# Mutating a minibinder against 4-carboxymuconolactone decarboxylase

The target, 4-carboxymuconolactone decarboxylase from Pseudomonadota: MAKATKAKAGTKTKSKATKAKPNPRNKKLYDEGMKVRKAVLGAGYVDNSMAGADDFMMSFQDVTTEYCWGYVWTRPGLPKKARSMLNLAMLAALNRGPELKLHINGALNNGLTKDEIKEIFLQVAIYCGIPASLDAFKTARDVFKERGV

The starting binder, 77 residues long: DFVYDGDREYIETRSRARRLLRELIEKAGDNPKLRARFQRLLREAGNMNLKQLKRLLRMLRRMLRAFDNGEFFDDDD

Backbone model:
Amino acid sequence: MAKATKAKAGTKTKSKATKAKPNPRNKKLYDEGMKVRKAVLGAGYVDNSMAGADDFMMSFQDVTTEYCWGYVWTRPGLPKKARSMLNLAMLAALNRGPELKLHINGALNNGLTKDEIKEIFLQVAIYCGIPASLDAFKTARDVFKERGV
Amino acid sequence: DFVYDGDREYIETRSRARRLLRELIEKAGDNPKLRARFQRLLREAGNMNLKQLKRLLRMLRRMLRAFDNGEFFDDDD
Repeated sequence: MAKATKAKAGTKTKSKATKAKPNPRNKKLYDEGMKVRKAVLGAGYVDNSMAGADDFMMSFQDVTTEYCWGYVWTRPGLPKKARSMLNLAMLAALNRGPELKLHINGALNNGLTKDEIKEIFLQVAIYCGIPASLDAFKTARDVFKERGV
Repeated sequence: DFVYDGDREYIETRSRARRLLRELIEKAGDNPKLRARFQRLLREAGNMNLKQLKRLLRMLRRMLRAFDNGEFFDDDD
């Protein structure tokens, strides 16, 4: 029987050994940001990313959790689904392949359909260029295959 | 979110596990118990940490080799 072990904080025991601590400037925004970050990107990914941060990188993790997720993503002006659409377009246009793959996964978690993702990258092709959009299509196709959608 | 160095390993490991799960779903053919088990693992992969994903990947590789050798699973183990 292939048994998946429960998700545990015992992920990567970092070779650096020093456990970096978050230092948020606004704990309420940070705590809310962590909830949204995990809901969009998956707790397994986020826990692994946090466990991998040393003291130097923790400042970026704090900005990511507190300001990206806690301040921007929680604002009522756009629903999370719409924010994923914006991120897909921006990341594709900027040729940020790894972040794009991450956020295509997040977009599916947020309820975007394959057809909606296709439309986003078609828009990118027109306004930002066919080569970047083609790379985004290929990345999306890979994620769809991986997830069985 | 932004992909830090350690995050690349996580993303790649999850991708490999998902790809092997899809291959095993196909090899399971008409075995509904095995198909359901692999499909559940595929859905759960997004919530697994790196240690769990690495353990899963090792198990999936063993299962794939067993299928290639003509062995059948009795819902192991």

The site is mostly helical. It includes a patch around target Y45, N48 and S49, a stretch from target P98 to N109, and the charged target pair E146 and R147. The starting binder, our first running best, meets it mainly through an N-terminal loop and helix 1. Residues belong to the binder unless labelled as the target's. All structures and effects here come from a model's predictions, not from measurements.

Design 1. N49E changes a loop asparagine that grazes target G44, and R55K changes a helix 3 arginine with no lasting target contact. By the model, binding is about as likely as before, so the running best stays. E49 lies near the like-charged target D47, at no evident net cost.

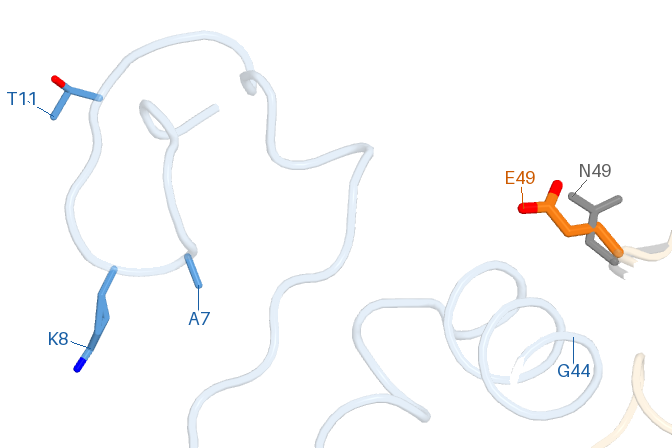
N49E with target A7, K8, T11 and G44, showing the old side chain in gray, the new in orange and target residues in blue. In every panel, a dashed line is a polar contact in that particular model; the text counts only contacts that most of the models share.

Design 2. I11L and R18K fall in helix 1, where I11 rests against target Y45 and K101, and R18 hydrogen-bonds to target N105 while lying against target E146 and R147. The model finds this design less likely to bind and cannot place it reliably. Lysine may not reproduce arginine's hydrogen bond, or leucine's branching may fit poorly.

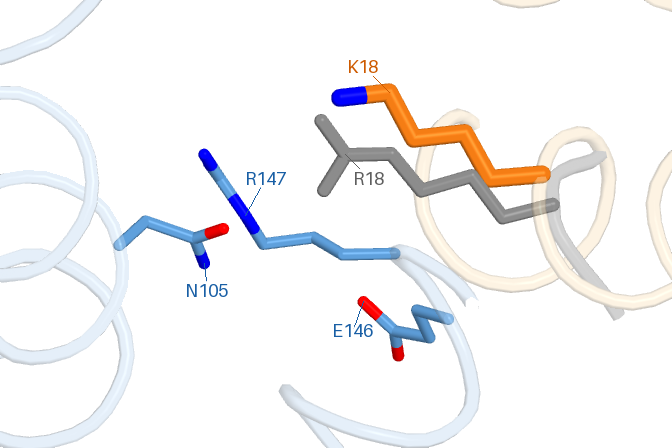
R18K with target N105, E146 and R147.

Design 3. Y10F removes the hydroxyl from a helix 1 tyrosine that touches target G44, Y45 and N48 and hydrogen-bonds to the target Y45 backbone. R18G removes the side chain reaching target N105. Binding is predicted to be less likely, with no dependable pose. Either lost hydrogen bond could matter, and glycine may also loosen the helix.

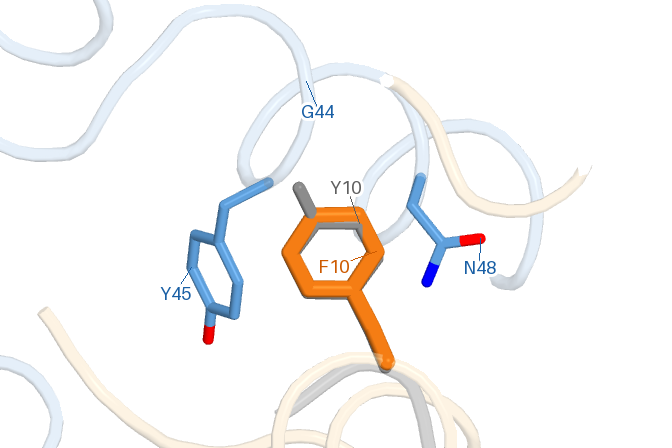
Y10F with target G44, Y45 and N48.

Design 4. F2E replaces a loop phenylalanine that contacts target T64 and makes a backbone hydrogen bond to target Y45. R14H alters a helix 1 residue skimming target L41, Y45 and N105, and N49Q alters one skimming target G44. The design is less likely to bind, by the model, and its placement is uncertain. Trading an aromatic ring for a charge is one possible cause.

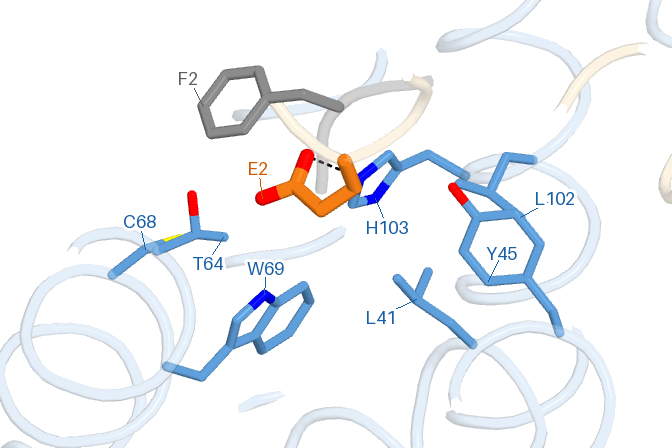
F2E with target residues including Y45, T64, W69 and L102.

Design 5. F2L and R18K change the residues touching target T64 and N105, respectively, while R8W replaces a helix 1 arginine resting on target P98. The model rates binding far less likely and settles on no clear pose. R18K is shared with design 2, making it a suspect, but the bulky tryptophan or lost phenyl ring could contribute.

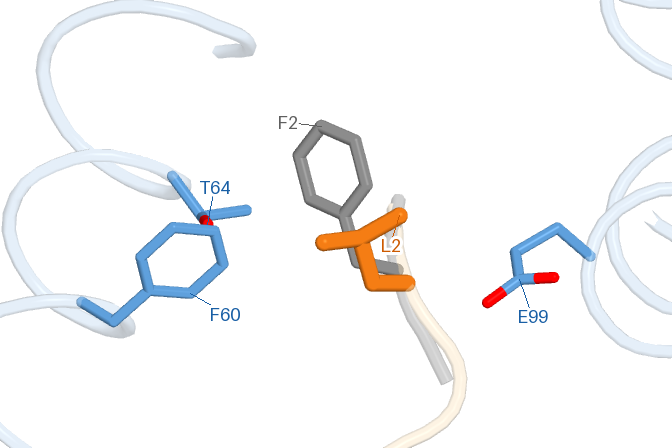
F2L with target F60, T64 and E99.

Design 6. G46Q adds a side chain in helix 2, where glycine only brushes target G42, A43 and G44. M59A trims a helix 3 residue with no stable target contact. This design is more likely to bind, by the model, and becomes the running best. Q46 hydrogen-bonds to target N109 and pairs backbone to backbone with target G44. This added anchor plausibly explains the gain, although M59A may share in it.

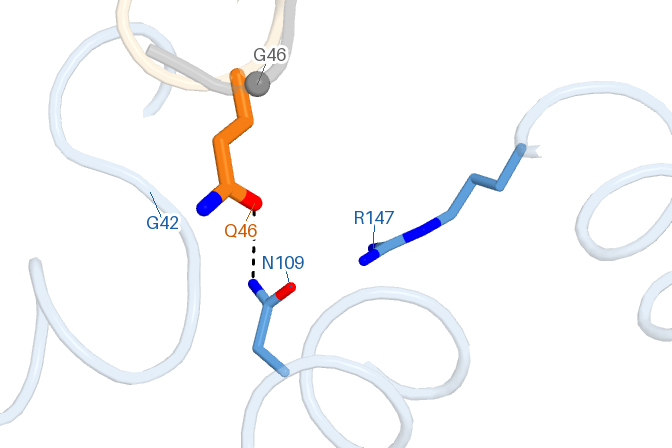
G46Q with target G42, N109 and R147.

Design 7. F2L, at the contact with target T64, joins D7Y and S15N in helix 1. D7 hydrogen-bonds to target Y45 and S49, and S15 to target K101 and E146. Binding becomes far less likely in the prediction, which offers no trustworthy pose. Larger side chains may disrupt the bonds that these short polar residues make.

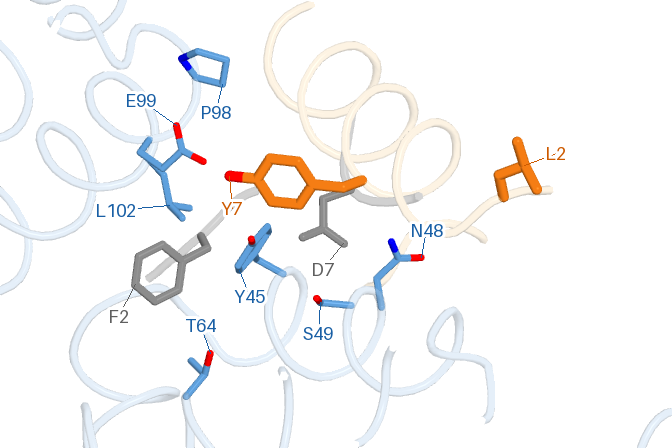
D7Y and F2L laid onto the earlier design's pose, with target residues including Y45, S49 and T64.

Design 8. I11M changes the isoleucine lying against target Y45 and K101. N49S in a loop and M63D in helix 3 alter residues without persistent target contacts. The model judges the result more likely to bind, and all three mutations enter the running best. M11 keeps both partners and adds target L102. Its flexible, unbranched chain may fill the space better, though its effect is not isolated.

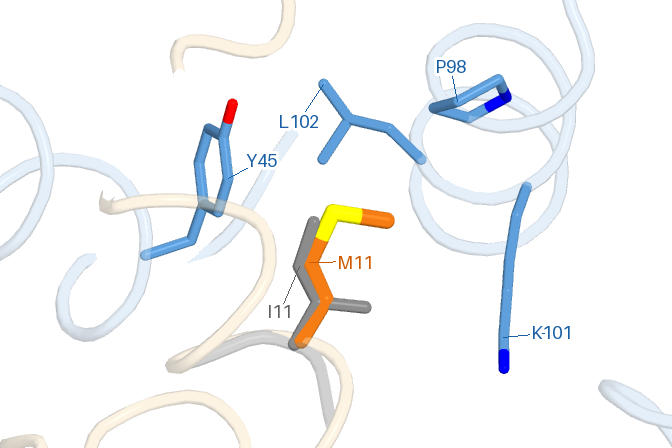
I11M with target Y45, P98, K101 and L102.

Design 9. D7M replaces the aspartate bonded to target Y45 and S49, and Q46N shortens the glutamine bonded to target G44 and N109. By the model, the design is far less likely to bind, and its pose is unresolved. Methionine cannot match a carboxylate's hydrogen bonds, and asparagine may fall short of target N109. Either could account for the drop.

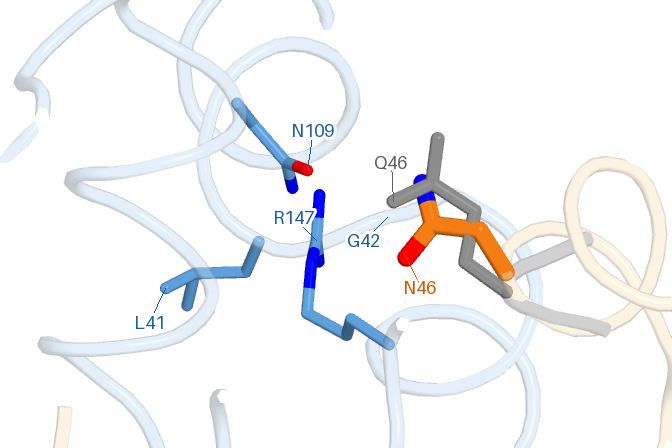
Q46N with target L41, G42, N109 and R147.

Design 10. S15R enlarges the serine bonded to target K101 and E146, while L42Y changes a helix 2 leucine lightly touching target E146 and R147. The predicted likelihood of binding falls sharply, and no reliable pose emerges. Arginine may crowd the site and bring positive charge too near target K101, though the tyrosine could also interfere.

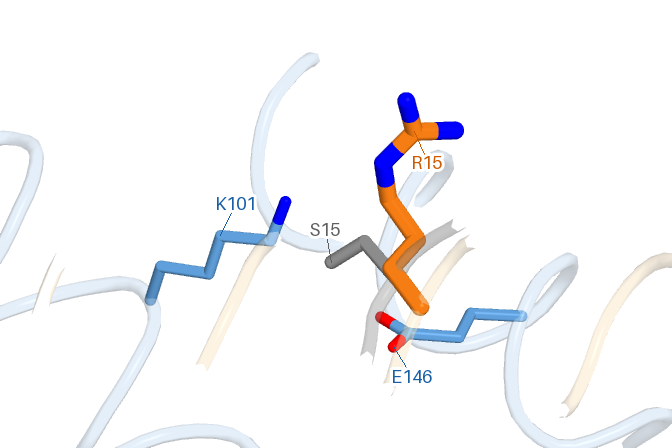
S15R with target K101 and E146.

Design 11. R18F puts a ring in place of the arginine bonded to target N105, and A59R changes a position with no regular target partner. The model considers binding less likely. F18 still lies against target E146 and R147 but lacks the hydrogen bond, while R59 gains no contact. This suggests that arginine's polar tip is worth having despite the like charge of target R147.

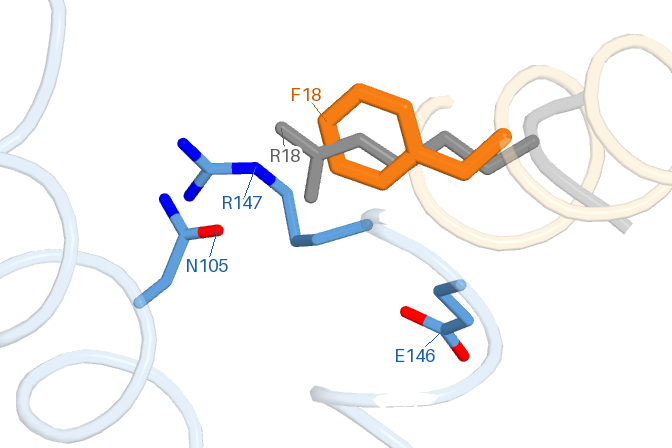
R18F with target N105, E146 and R147.

Design 12. D7A and Y10F remove groups that hydrogen-bond to the patch around target Y45, and R14K changes a residue at its margin. This combination is far less likely to bind, by the model, which cannot position it with confidence. Keeping the ring at position 10 is evidently not enough, and the patch probably needs polar partners.

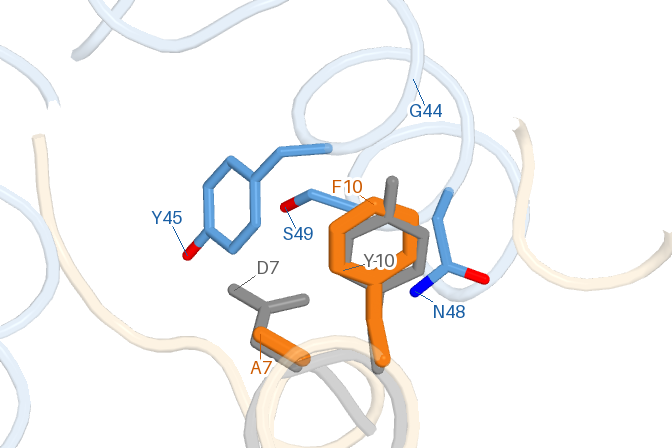
Y10F and D7A with target G44, Y45, N48 and S49.

Design 13. V3A shrinks a loop valine that touches target P98, E99 and L102, with a backbone hydrogen bond to target E99. R22Q replaces a helix 1 arginine that bonds to the target K145 backbone and touches target E146 and G148. Binding is predicted to be more likely, making this the running best. Q22 now bonds to the target E146 backbone, and the G6 backbone to target N48. A3 disengages, and D1, Y4 and M11 lose contacts with target H103, F60 and K101, respectively. With so much lost, the contacts do not readily explain the gain.

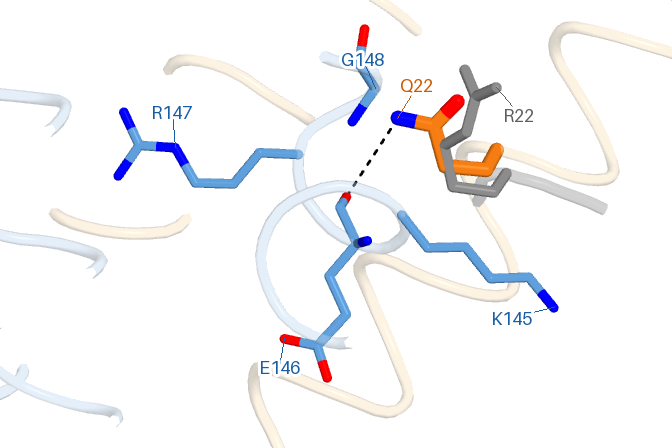
R22Q with target K145, E146, R147 and G148.

Design 14. R37E in helix 2 and R62E in helix 3 reverse charges at positions lacking steady contact with the target. The modelled likelihood of binding is essentially unchanged, and neither mutation is kept. The glutamates also find no partner, which probably explains the tolerance.

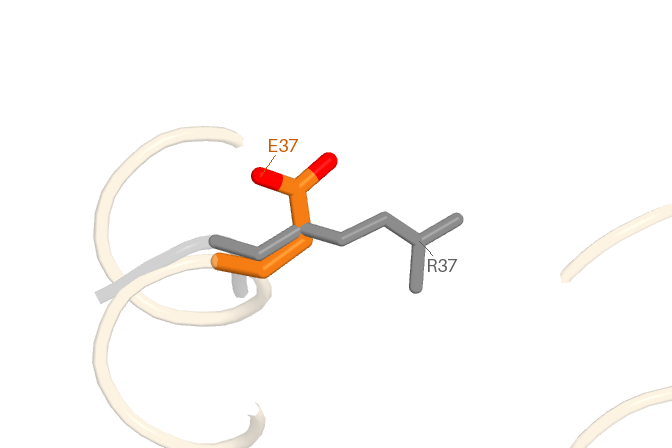
R37E, with no target residue near enough to draw.

Design 15. Y4M replaces a loop tyrosine resting on target M57. D7Y and S15R change the residues bonded to target Y45 and S49 and to target K101 and E146. The model finds binding far less likely and gives no firm placement. As in design 7, added bulk at positions 7 and 15 is a plausible cause.

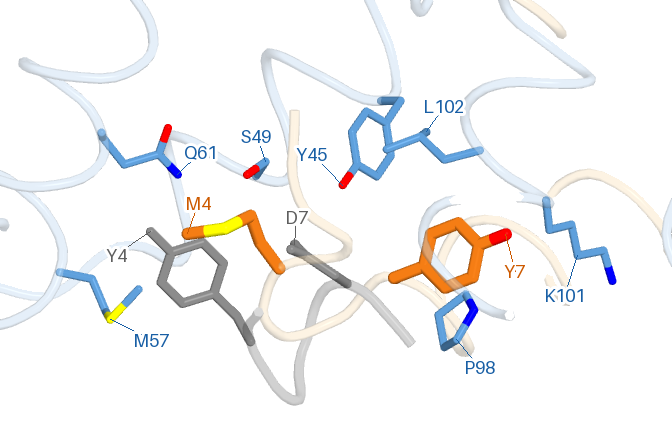
D7Y and Y4M with target residues including Y45, S49 and M57.

Design 16. D1L changes the first residue, now only glancing off target R96, P98 and E99, and S15R replaces the serine bridging target K101 and E146. The design is far less likely to bind, by the model. L1 reaches target L91, and R15 leans on target E146 without serine's hydrogen bonds. D7 loses its bond to target S49, and the salt bridge with target E146 passes from R19 to R18. Although F2 and M11 regain contact with target T64 and K101, the arginine probably unsettles helix 1's polar network.

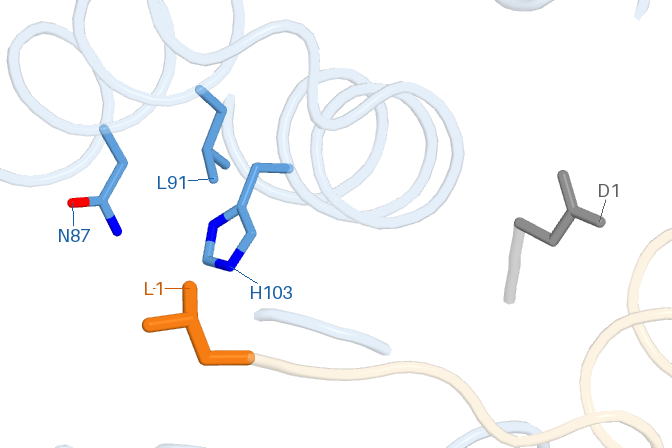
D1L with target N87, L91 and H103, the old binder laid onto the new pose.

Design 17. R19K changes the helix 1 arginine salt-bridged to target E146, and L42R changes the leucine at the fringe of target E146 and R147. Binding comes out less likely in the model. K19 touches target E146 without the salt bridge, Q22 loses its hydrogen bond, and R42 lies against target R147. Both the lost bonds and the adjacent positive charges may contribute.

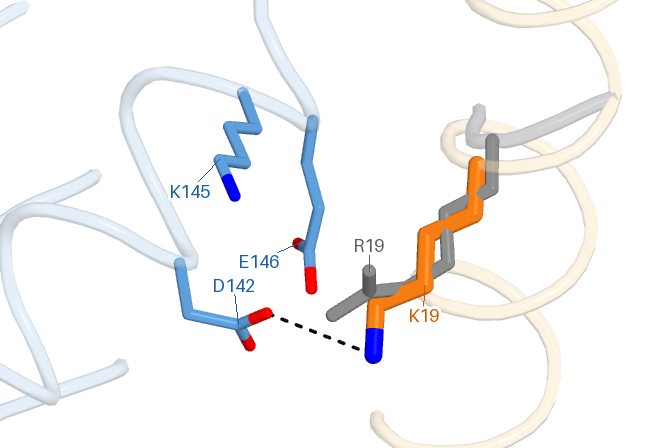
R19K with target D142, K145 and E146.

The overall best is design 13, which carries V3A, I11M, R22Q, G46Q, N49S, M59A and M63D. By the model, it is far more likely to bind than the starting binder, and its interface is confidently predicted.

Its sequence: DFAYDGDREYMETRSRARRLLQELIEKAGDNPKLRARFQRLLREAQNMSLKQLKRLLRALRRDLRAFDNGEFFDDDD

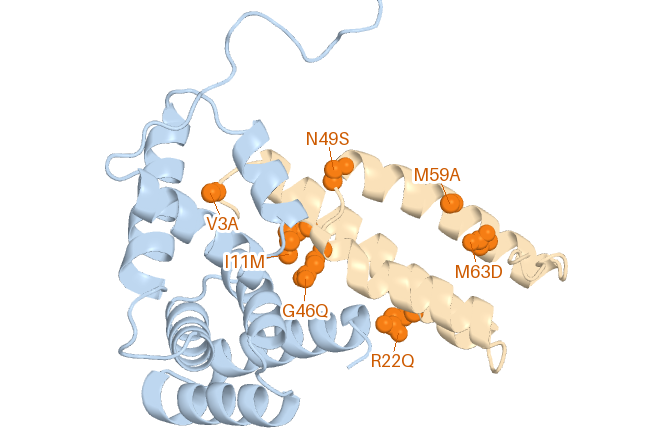
The final complex, with the target pale blue, the binder pale orange and side chains that differ from the start as orange spheres.

For this target, the predictions favor an interface carried by helix 1. Around target Y45, they favor a short hydrogen-bond acceptor at D7, a ring with a hydroxyl at Y10, and a flexible hydrophobic chain at M11 that also reaches target L102. Farther along, they favor a small polar S15 between target K101 and E146, arginines at 18 and 19 for target N105 and E146, and a glutamine at 22 for the target backbone. In helix 2, Q46 supplies a long amide for target N109.

Designs fare worse in the model when they enlarge position 7 or 15, strip the polar groups from D7 and Y10, shorten Q46, or replace R18 or R19, even with lysine. Charge reversals away from the site, at positions 37 and 62, make little predicted difference. Because the mutations come in groups, each single-position preference remains an inference.